Substitutions in a nanobody designed against a TnsA domain protein

The starting design was a 120-residue nanobody modelled against a Photobacterium TnsA endonuclease N-terminal domain-containing protein. It lay across two helical stretches of the target and the loop between them, using its three CDR loops and part of its framework. All structures and outcomes here came from computation, and no affinity was measured.

Target sequence: MSYQSQPSGFEYPFEGKKRFYTPDFLVEYVDLTKEYFEVKPSVRAVESEFVQKFNAIKVAVKQQQTSISLITERQIHIQPRLDNAKLLYRYADIQQLNPLQCEIVSFLRRQRLNKISAKVLAIKLNYSQGDVNSNVLALLSAGYIQADILNNKFSDEILLWVD

Starting nanobody: QVQLQESGGGLVQAGGSLRLSCAASGSGFSKYVLDWDRQAPGKQRELVATINSAGRTYYADSVKGRFTISRDNAKNTVYLQMNSLKPEDTAVYYCNASLILGPTSFLDYWGQGTQVTVSS

Backbone model:
Amino acid sequence: MSYQSQPSGFEYPFEGKKRFYTPDFLVEYVDLTKEYFEVKPSVRAVESEFVQKFNAIKVAVKQQQTSISLITERQIHIQPRLDNAKLLYRYADIQQLNPLQCEIVSFLRRQRLNKISAKVLAIKLNYSQGDVNSNVLALLSAGYIQADILNNKFSDEILLWVD
Amino acid sequence: QVQLQESGGGLVQAGGSLRLSCAASGSGFSKYVLDWDRQAPGKQRELVATINSAGRTYYADSVKGRFTISRDNAKNTVYLQMNSLKPEDTAVYYCNASLILGPTSFLDYWGQGTQVTVSS
């Protein structure tokens, strides 16, 4: 799974004009499906102008064989994938691997278990859990390693692997 | 360069205790991460416990509170104290020693395993 803040935008027709829309972020899942997200306060999400504009955006996004979802503060029952997307956004600035990131990727490729937790990883590499967690999030964000962040909230117990 | 030999397995009644030992030959033992894995018939090998060179430990949930991993760097030996044994603990137990030398270098050594059988 990977995500991208301010991904490439879409042209859409609205009120007889071409408009350009940039989603707040894009999440690409392990099965290669993509989901765009727009974040809006609930009081603004019901405004007529926004509703009409967002409906036009949904049509344009669907024509590119993808989807867009609206997120407001009222989604307090949001599945773990949205919480994970917020974490990945905070760590989405990896340009080249640092030494710890290289150790993590190399270890996951060579270790004997199919998947190991971030907790086991920190002990085996002898780093703090915080250092491992931040670098795991960066590696997940950039697509170097994998985890099931659709069904599991990120934690020390999340299972990690490489393809 | 490193050879590992497990000992201490055997037959024990449920509720009993066993202590596994794994003696290592060669140098550098104090730098290794040491694991105990187990594999029951028809099941995949699973990590039971880990102890790193700094003495930090991990235990699988199925053994937490009953098993204790420890190391004696002077004797080049890692131990697994297994208390309150259950029939589900029946498996071949394997010792592993690994050393991470850098992003591209990884050394990994295995013992031949020792059988633990827990009867009811």

Numbering is sequential along each chain and follows no antibody scheme. At the centre, binder D35 and D37 formed salt bridges with target R112, and binder W110 rested against it. Target K124 also paired with binder D35 and touched binder V33. On one side, CDR2 residues N52 and R56 held target I123 and N126, while binder L47 and Y58 covered target V120. On the other, CDR3 ran along the target helix bearing S106, F107 and R110. This design was the first baseline.

The first mutant combined K31R, L99Q, P103R and L107E. Of the original residues, only P103 made steady contact, touching target C102 and hydrogen bonding through its backbone to target S106. Computed binding was essentially unchanged, and the baseline stayed. The arginine at 103 only grazed the helix, and the other three positions still found no lasting partner.

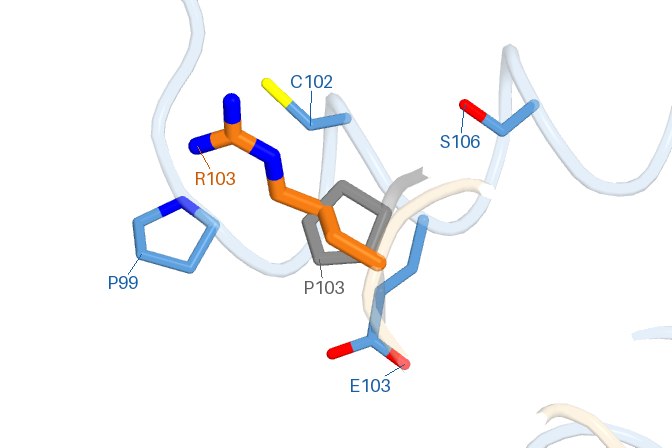
P103R beside target P99, C102, E103 and S106, with the old side chain gray, the new one orange and target residues blue. Dashes in these pictures mark polar contacts in a single prediction; some don't hold up in repeat predictions, and the text doesn't count them.

Next came T57I in CDR2 and D108E in CDR3. T57 had brushed target I123, and D108 had no stable contact. The modelled interface improved, and both substitutions entered the baseline. Binder I57 remained peripheral, but E108 formed a salt bridge with target R112, and binder R56 gained a hydrogen bond to the backbone of target A122. Glutamate's extra methylene plausibly brought the charge within reach, although neither substitution was tested alone.

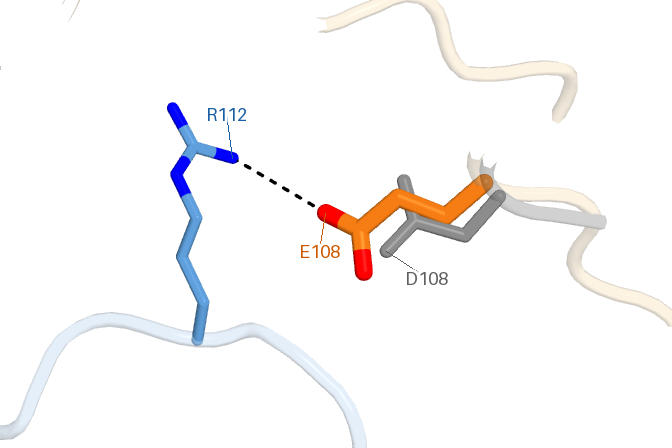
D108E shown with target R112.

N52Y and P103A replaced an asparagine that hydrogen bonded to target N126 and the I123 backbone, and the proline bonded to target S106. The predicted effect was negative, and neither was kept. The nanobody took a different pose, with Y52 against target E103 and A103 against target Y144. A bulky ring probably could not reproduce asparagine's compact hydrogen bonding.

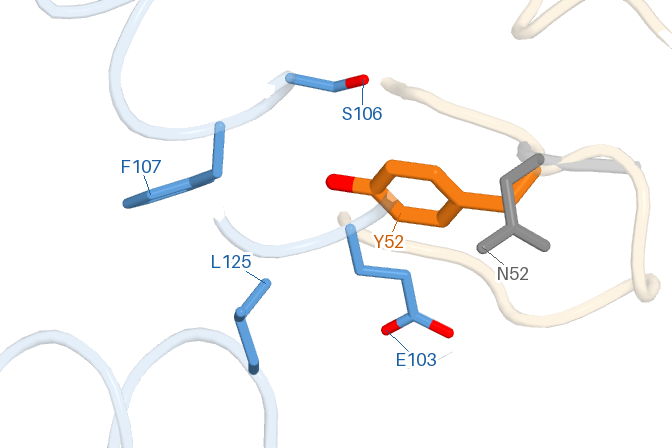
N52Y with target E103, S106, F107 and L125, the baseline binder overlaid on the mutant's pose.

Another mutant paired N96V with P103R, both in CDR3. N96 had leaned on target R112, and P103 had its backbone bond to target S106. Computed binding held level, leaving the baseline in place. V96 still met target R112, R103 lay against target P99 and E103, and binder F106 reached target Q111. Binder R45, however, now sat near target R112, and that repulsion may have offset the added contacts.

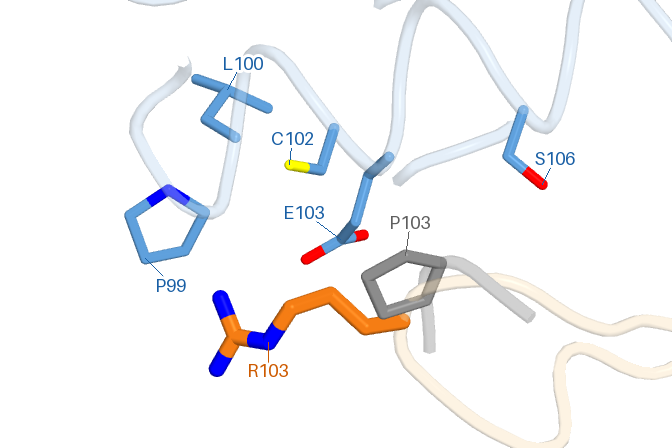
P103R among target P99, L100, C102, E103 and S106.

A54I, I100H and E108W were tried together. A54 had skimmed target N126, I100 had rested on target F107, and E108 had paired with target R112. Computed binding went down, and the mutant was dropped. All three new side chains found surface to cover, with H100 moving to target L125, but target R112 lost its salt bridges to both binder positions 35 and 108. The new packing apparently did not make up for those charge pairs.

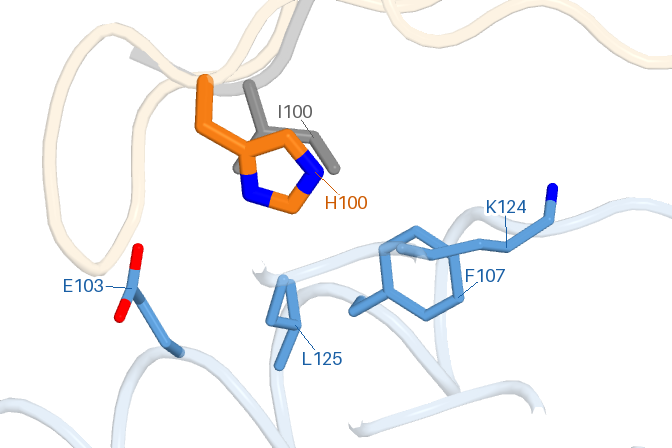
I100H with target E103, F107, K124 and L125.

N96V and P103R then returned alongside T104V. The old residues touched target R112, S106 and R110 respectively, the last two through backbone hydrogen bonds. The predicted effect was positive, and all three were carried forward. V96 stayed on target R112, R103 lay on target C102 and E103, and V104 kept the backbone bond. Since the first two substitutions had been neutral as a pair, T104V appeared to make the difference in this setting, though its contacts did not show why.

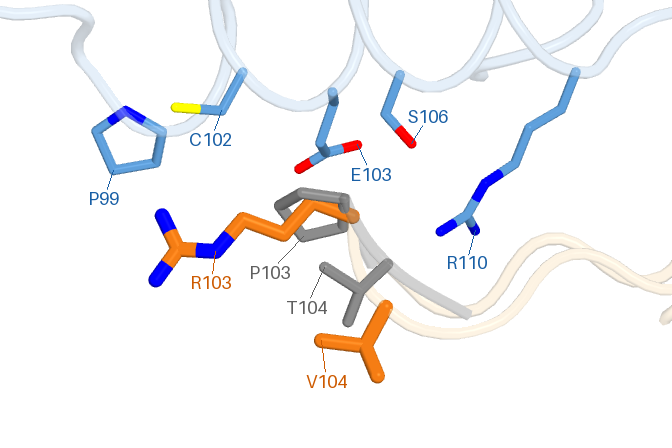
P103R and T104V with target P99, C102, E103, S106 and R110.

The next mutant carried V33I, N52Q, I57L and S98A. V33 had contacted target K124 and N52 had bonded to target I123 and N126, while the other two made only glancing contacts. The modelled interface deteriorated sharply, and the set was discarded. No reliable pose emerged. Although chemically mild, the larger side chains at 33 and 52 may have crowded a closely fitted patch.

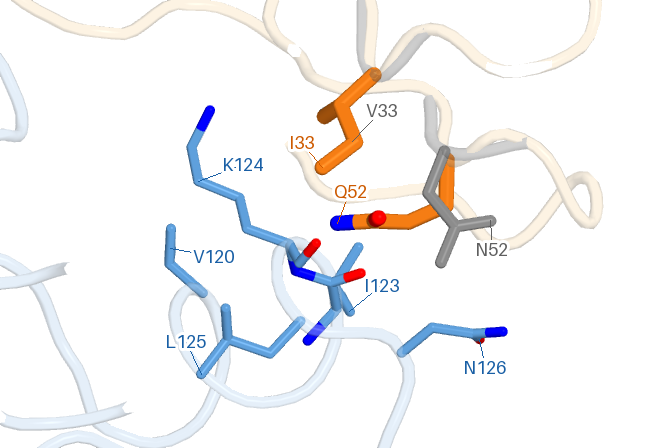
N52Q and V33I placed on the baseline pose, with target V120, I123, K124, L125 and N126.

R56P, I100P and S105L followed. R56 had hydrogen bonded to target N126 and the backbones of target A122 and Y127, I100 had touched target F107, and S105 had grazed target R110. Computed binding fell steeply, so the baseline stood. The nanobody could not be placed with confidence. Proline cannot supply arginine's hydrogen bonds, and its constrained backbone may have distorted both loops.

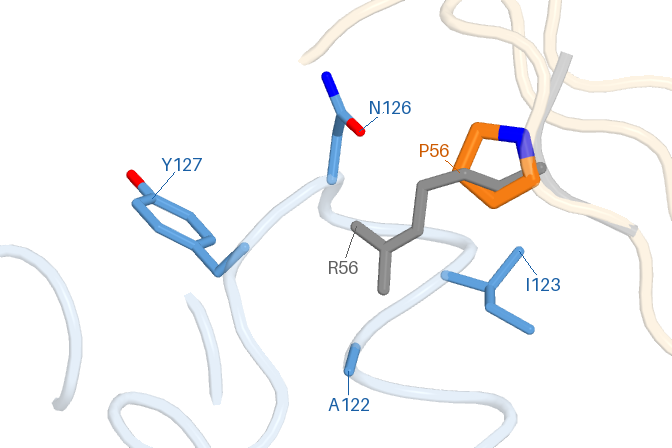
R56P placed on the baseline pose, with target A122, I123, N126 and Y127.

R56G and I100K revisited the arginine lying over target I123 and the isoleucine on target F107. The predicted effect was negative, and neither was retained. K100 made a salt bridge with target E103, but G56 hardly reached the target, and binder N52 lost its bond to target N126. The weakened CDR2 network probably outweighed the new charge pair.

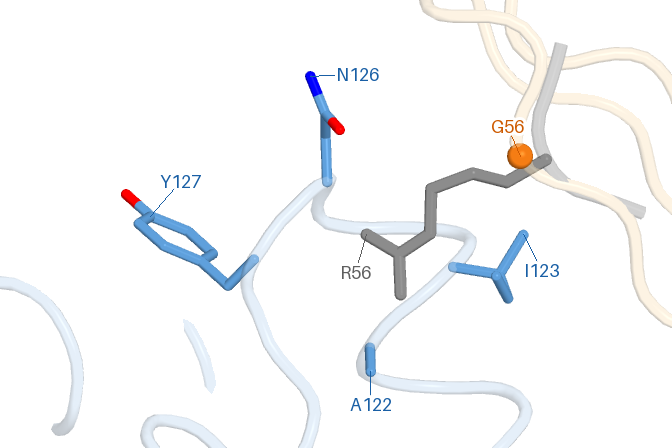
R56G with target A122, I123, N126 and Y127.

A54Q and S105N changed two small residues in light contact with target N126 and R110, respectively. The modelled interface was about as good as before, and the baseline was unchanged. Q54 settled against target N126, while N105 still only brushed target R110. These edge positions seemed to tolerate larger polar groups without gaining much here.

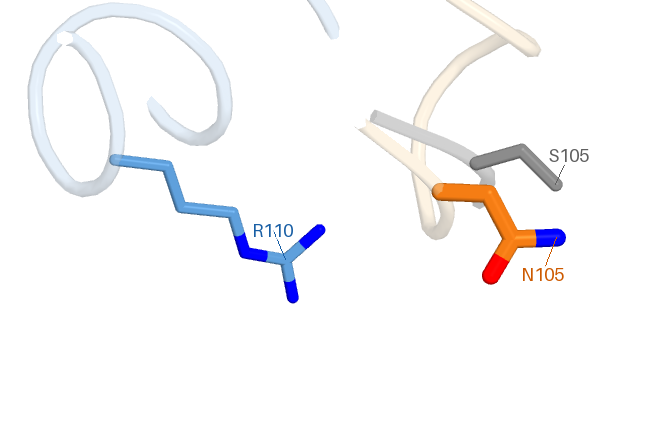
S105N beside target R110.

T50E, Y58F and S105W came next. T50 had lain at the fringe of target I123 and K124, Y58 against target K119 and V120, and S105 near target R110. Computed binding dropped a long way, and none was kept. With no dependable pose, the cause remained open: a poorly accommodated charge, the lost hydroxyl or tryptophan's bulk could each have contributed.

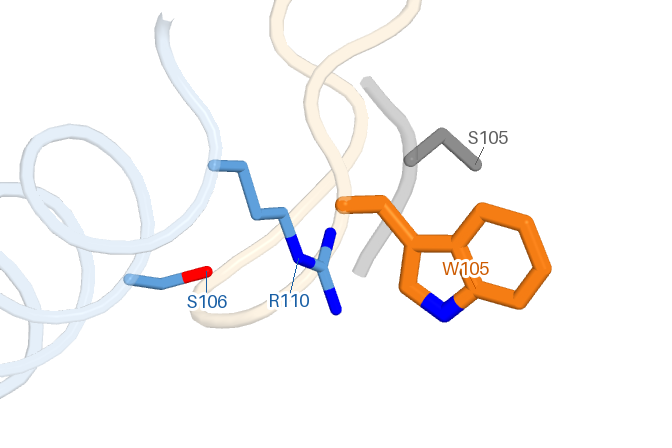
S105W placed on the baseline pose, with target S106 and R110.

V33I, D35V, R56Q and E108Y were then combined. V33 had touched target K124, D35 had bridged target R112 and K124, R56 had bonded around target N126, and E108 had paired with target R112. The predicted effect was strongly negative, and the baseline remained. The model gave no trustworthy placement. Removing two carboxylates from a basic patch was a likely cause, though inseparable from the other changes.

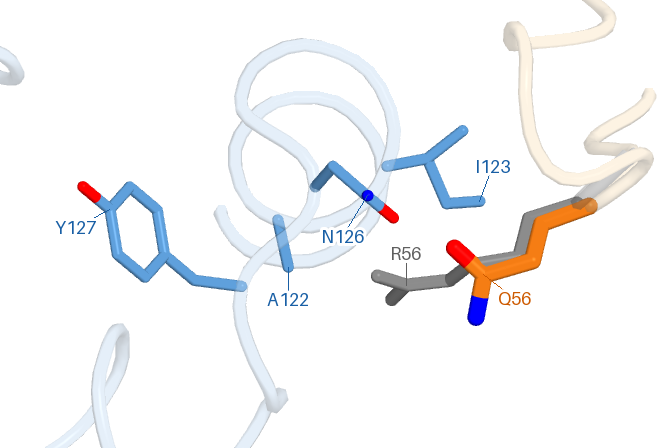
R56Q placed on the baseline pose, with target A122, I123, N126 and Y127.

I100V and E108D each removed one carbon, from side chains that contacted target F107 and R112, respectively. The modelled interface deteriorated, and the longer residues stayed. V100 merely skimmed target K124, and D108 had no steady partner, just as in the starting design. That supported the idea that position 108 needed reach as well as charge, although lost packing at 100 may also have mattered.

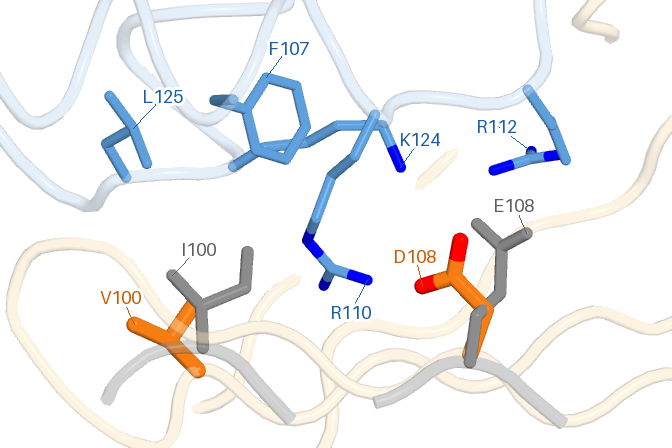
I100V and E108D with target F107, R110, R112, K124 and L125.

Another mutant held D35E, Y58F, I100V and R103K. In that order, the old residues had engaged the target at R112 and K124, at K119 and V120, at F107, and at C102 and E103. Computed binding went far down, and the set was rejected. The pose changed, with E35 pairing with target R110, F58 moving to target K124 through N126, and V100 and K103 reaching target Y144. Preserving each residue's chemical class evidently did not preserve the fit.

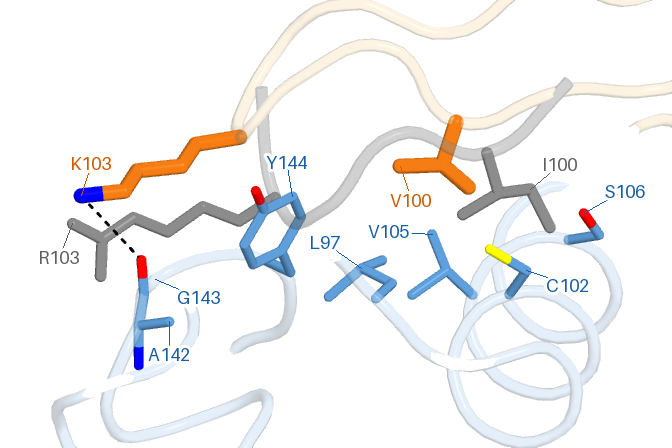
R103K and I100V with target L97, C102, V105, S106, A142, G143 and Y144, the baseline binder overlaid on the mutant's pose.

D35A, R56Y and R103E altered the aspartate between target R112 and K124, the arginine bonded around target N126, and the arginine on target C102 and E103. The modelled interface deteriorated severely, and nothing was carried forward. No convincing pose was found. Lost salt bridges and hydrogen bonds, plus an acid introduced near target E103, were all plausible reasons.

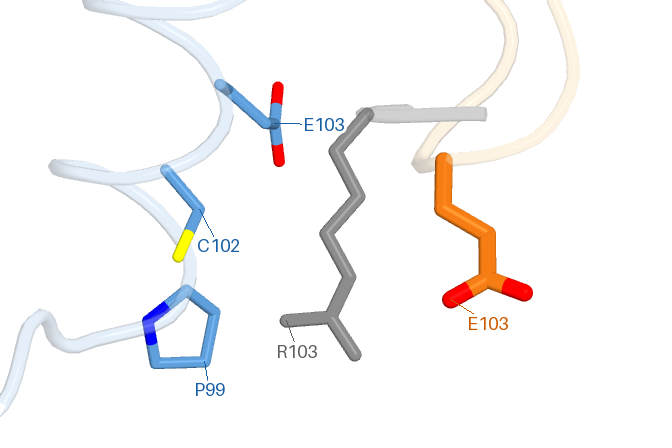
Binder R103E placed on the baseline pose, with target P99, C102 and E103.

S98L, L99Q, V104T and S105N all lay in CDR3. S98 had grazed target R112, L99 had no steady contact, V104 had a backbone bond to target R110, and S105 had brushed that same arginine. Computed binding went up, and this became the baseline. L98 took over the contact with target F107 from binder I100. T104 bonded through its backbone to target S106, N105 hydrogen bonded to target R110, and binder R103 gained a salt bridge with target E103. L99Q and S105N had appeared in neutral mutants, and V104T reversed an earlier gain, so the loop may have resettled around L98, but no mutant isolated that substitution.

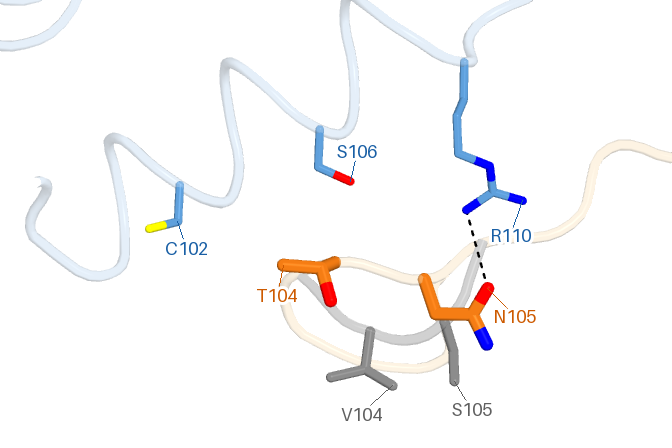
V104T and S105N with target C102, S106 and R110.

R56G, N105K and F106Y were made on that baseline. R56 had bonded to target A122, N126 and Y127, N105 had bonded to target R110, and F106 had nestled against target F107, R110 and Q111. The predicted effect was large and negative, and they were discarded. G56 and K105 made only faint contact, while Y106 shifted to hydrogen bond with the backbone of target E103. Both flanks seemed to suffer, and lysine may also have been repelled by target R110.

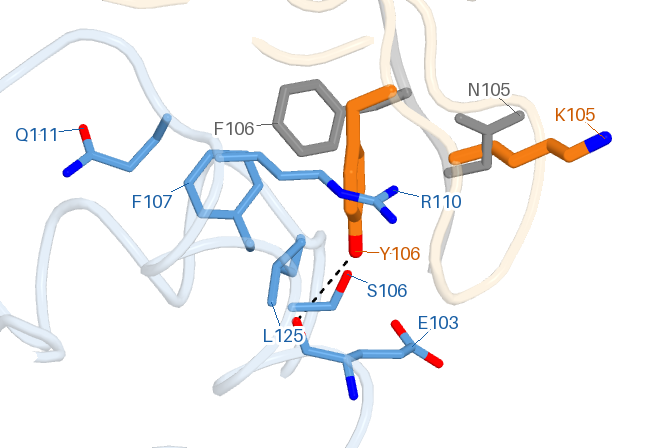
F106Y and N105K with target E103, S106, F107, R110, Q111 and L125.

D35E and N52S lengthened the acid bridging target R112 and K124 and shortened the residue bonded to target I123 and N126. Computed binding fell heavily, and the baseline held. No pose could be assigned with confidence. One or both positions probably depended on exact side-chain length to line up their polar groups.

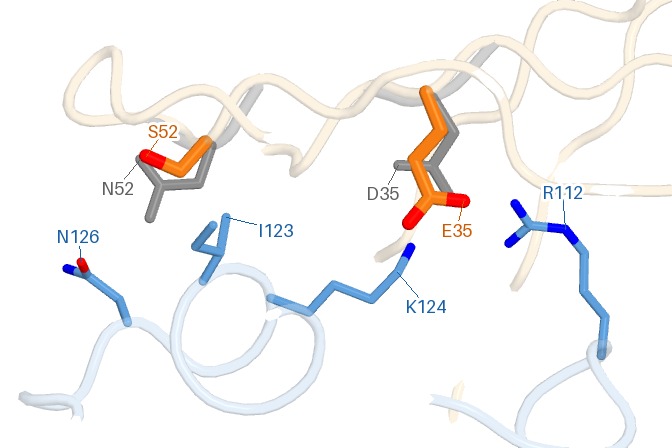
D35E and N52S placed on the baseline pose, with target R112, I123, K124 and N126.

The best design overall therefore carried T57I, N96V, S98L, L99Q, P103R, S105N and D108E, with position 104 back at threonine. Its predicted binding was far better than the starting design's, although confidence in the modelled interface was only moderate.

Final nanobody: QVQLQESGGGLVQAGGSLRLSCAASGSGFSKYVLDWDRQAPGKQRELVATINSAGRIYYADSVKGRFTISRDNAKNTVYLQMNSLKPEDTAVYYCVALQILGRTNFLEYWGQGTQVTVSS

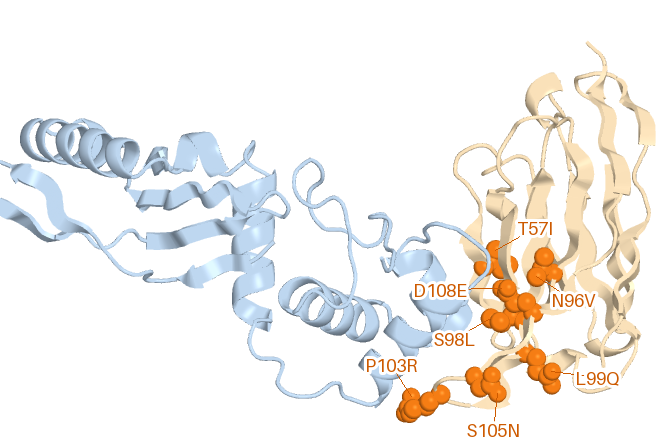
The final complex, with the target pale blue, the binder pale orange and side chains that differ from the start as orange spheres.

The predictions favored a binder that met target R112 and K124 with well-placed acids: aspartates at 35 and 37, and the longer glutamate at 108. Binder V33, V96 and W110 supplied packing around those charges. On one flank, the models preferred binder N52 and R56 for hydrogen bonding around target I123 and N126, with binder L47 and Y58 covering target V120. On the other, they favored hydrophobic L98 and F106 against target F107, arginine at 103 facing target E103, and a neutral hydrogen-bonding residue at 105 beside target R110.

The changes to avoid were removing or resizing the central acids, disturbing the CDR2 hydrogen bonds and, more tentatively, introducing prolines at contact positions. Every mutant that altered binder D35, N52, R56, Y58 or E108 lowered computed binding, even when the replacement was conservative. Those substitutions always came with others, so the case for preserving the whole network was stronger than the case for any one residue.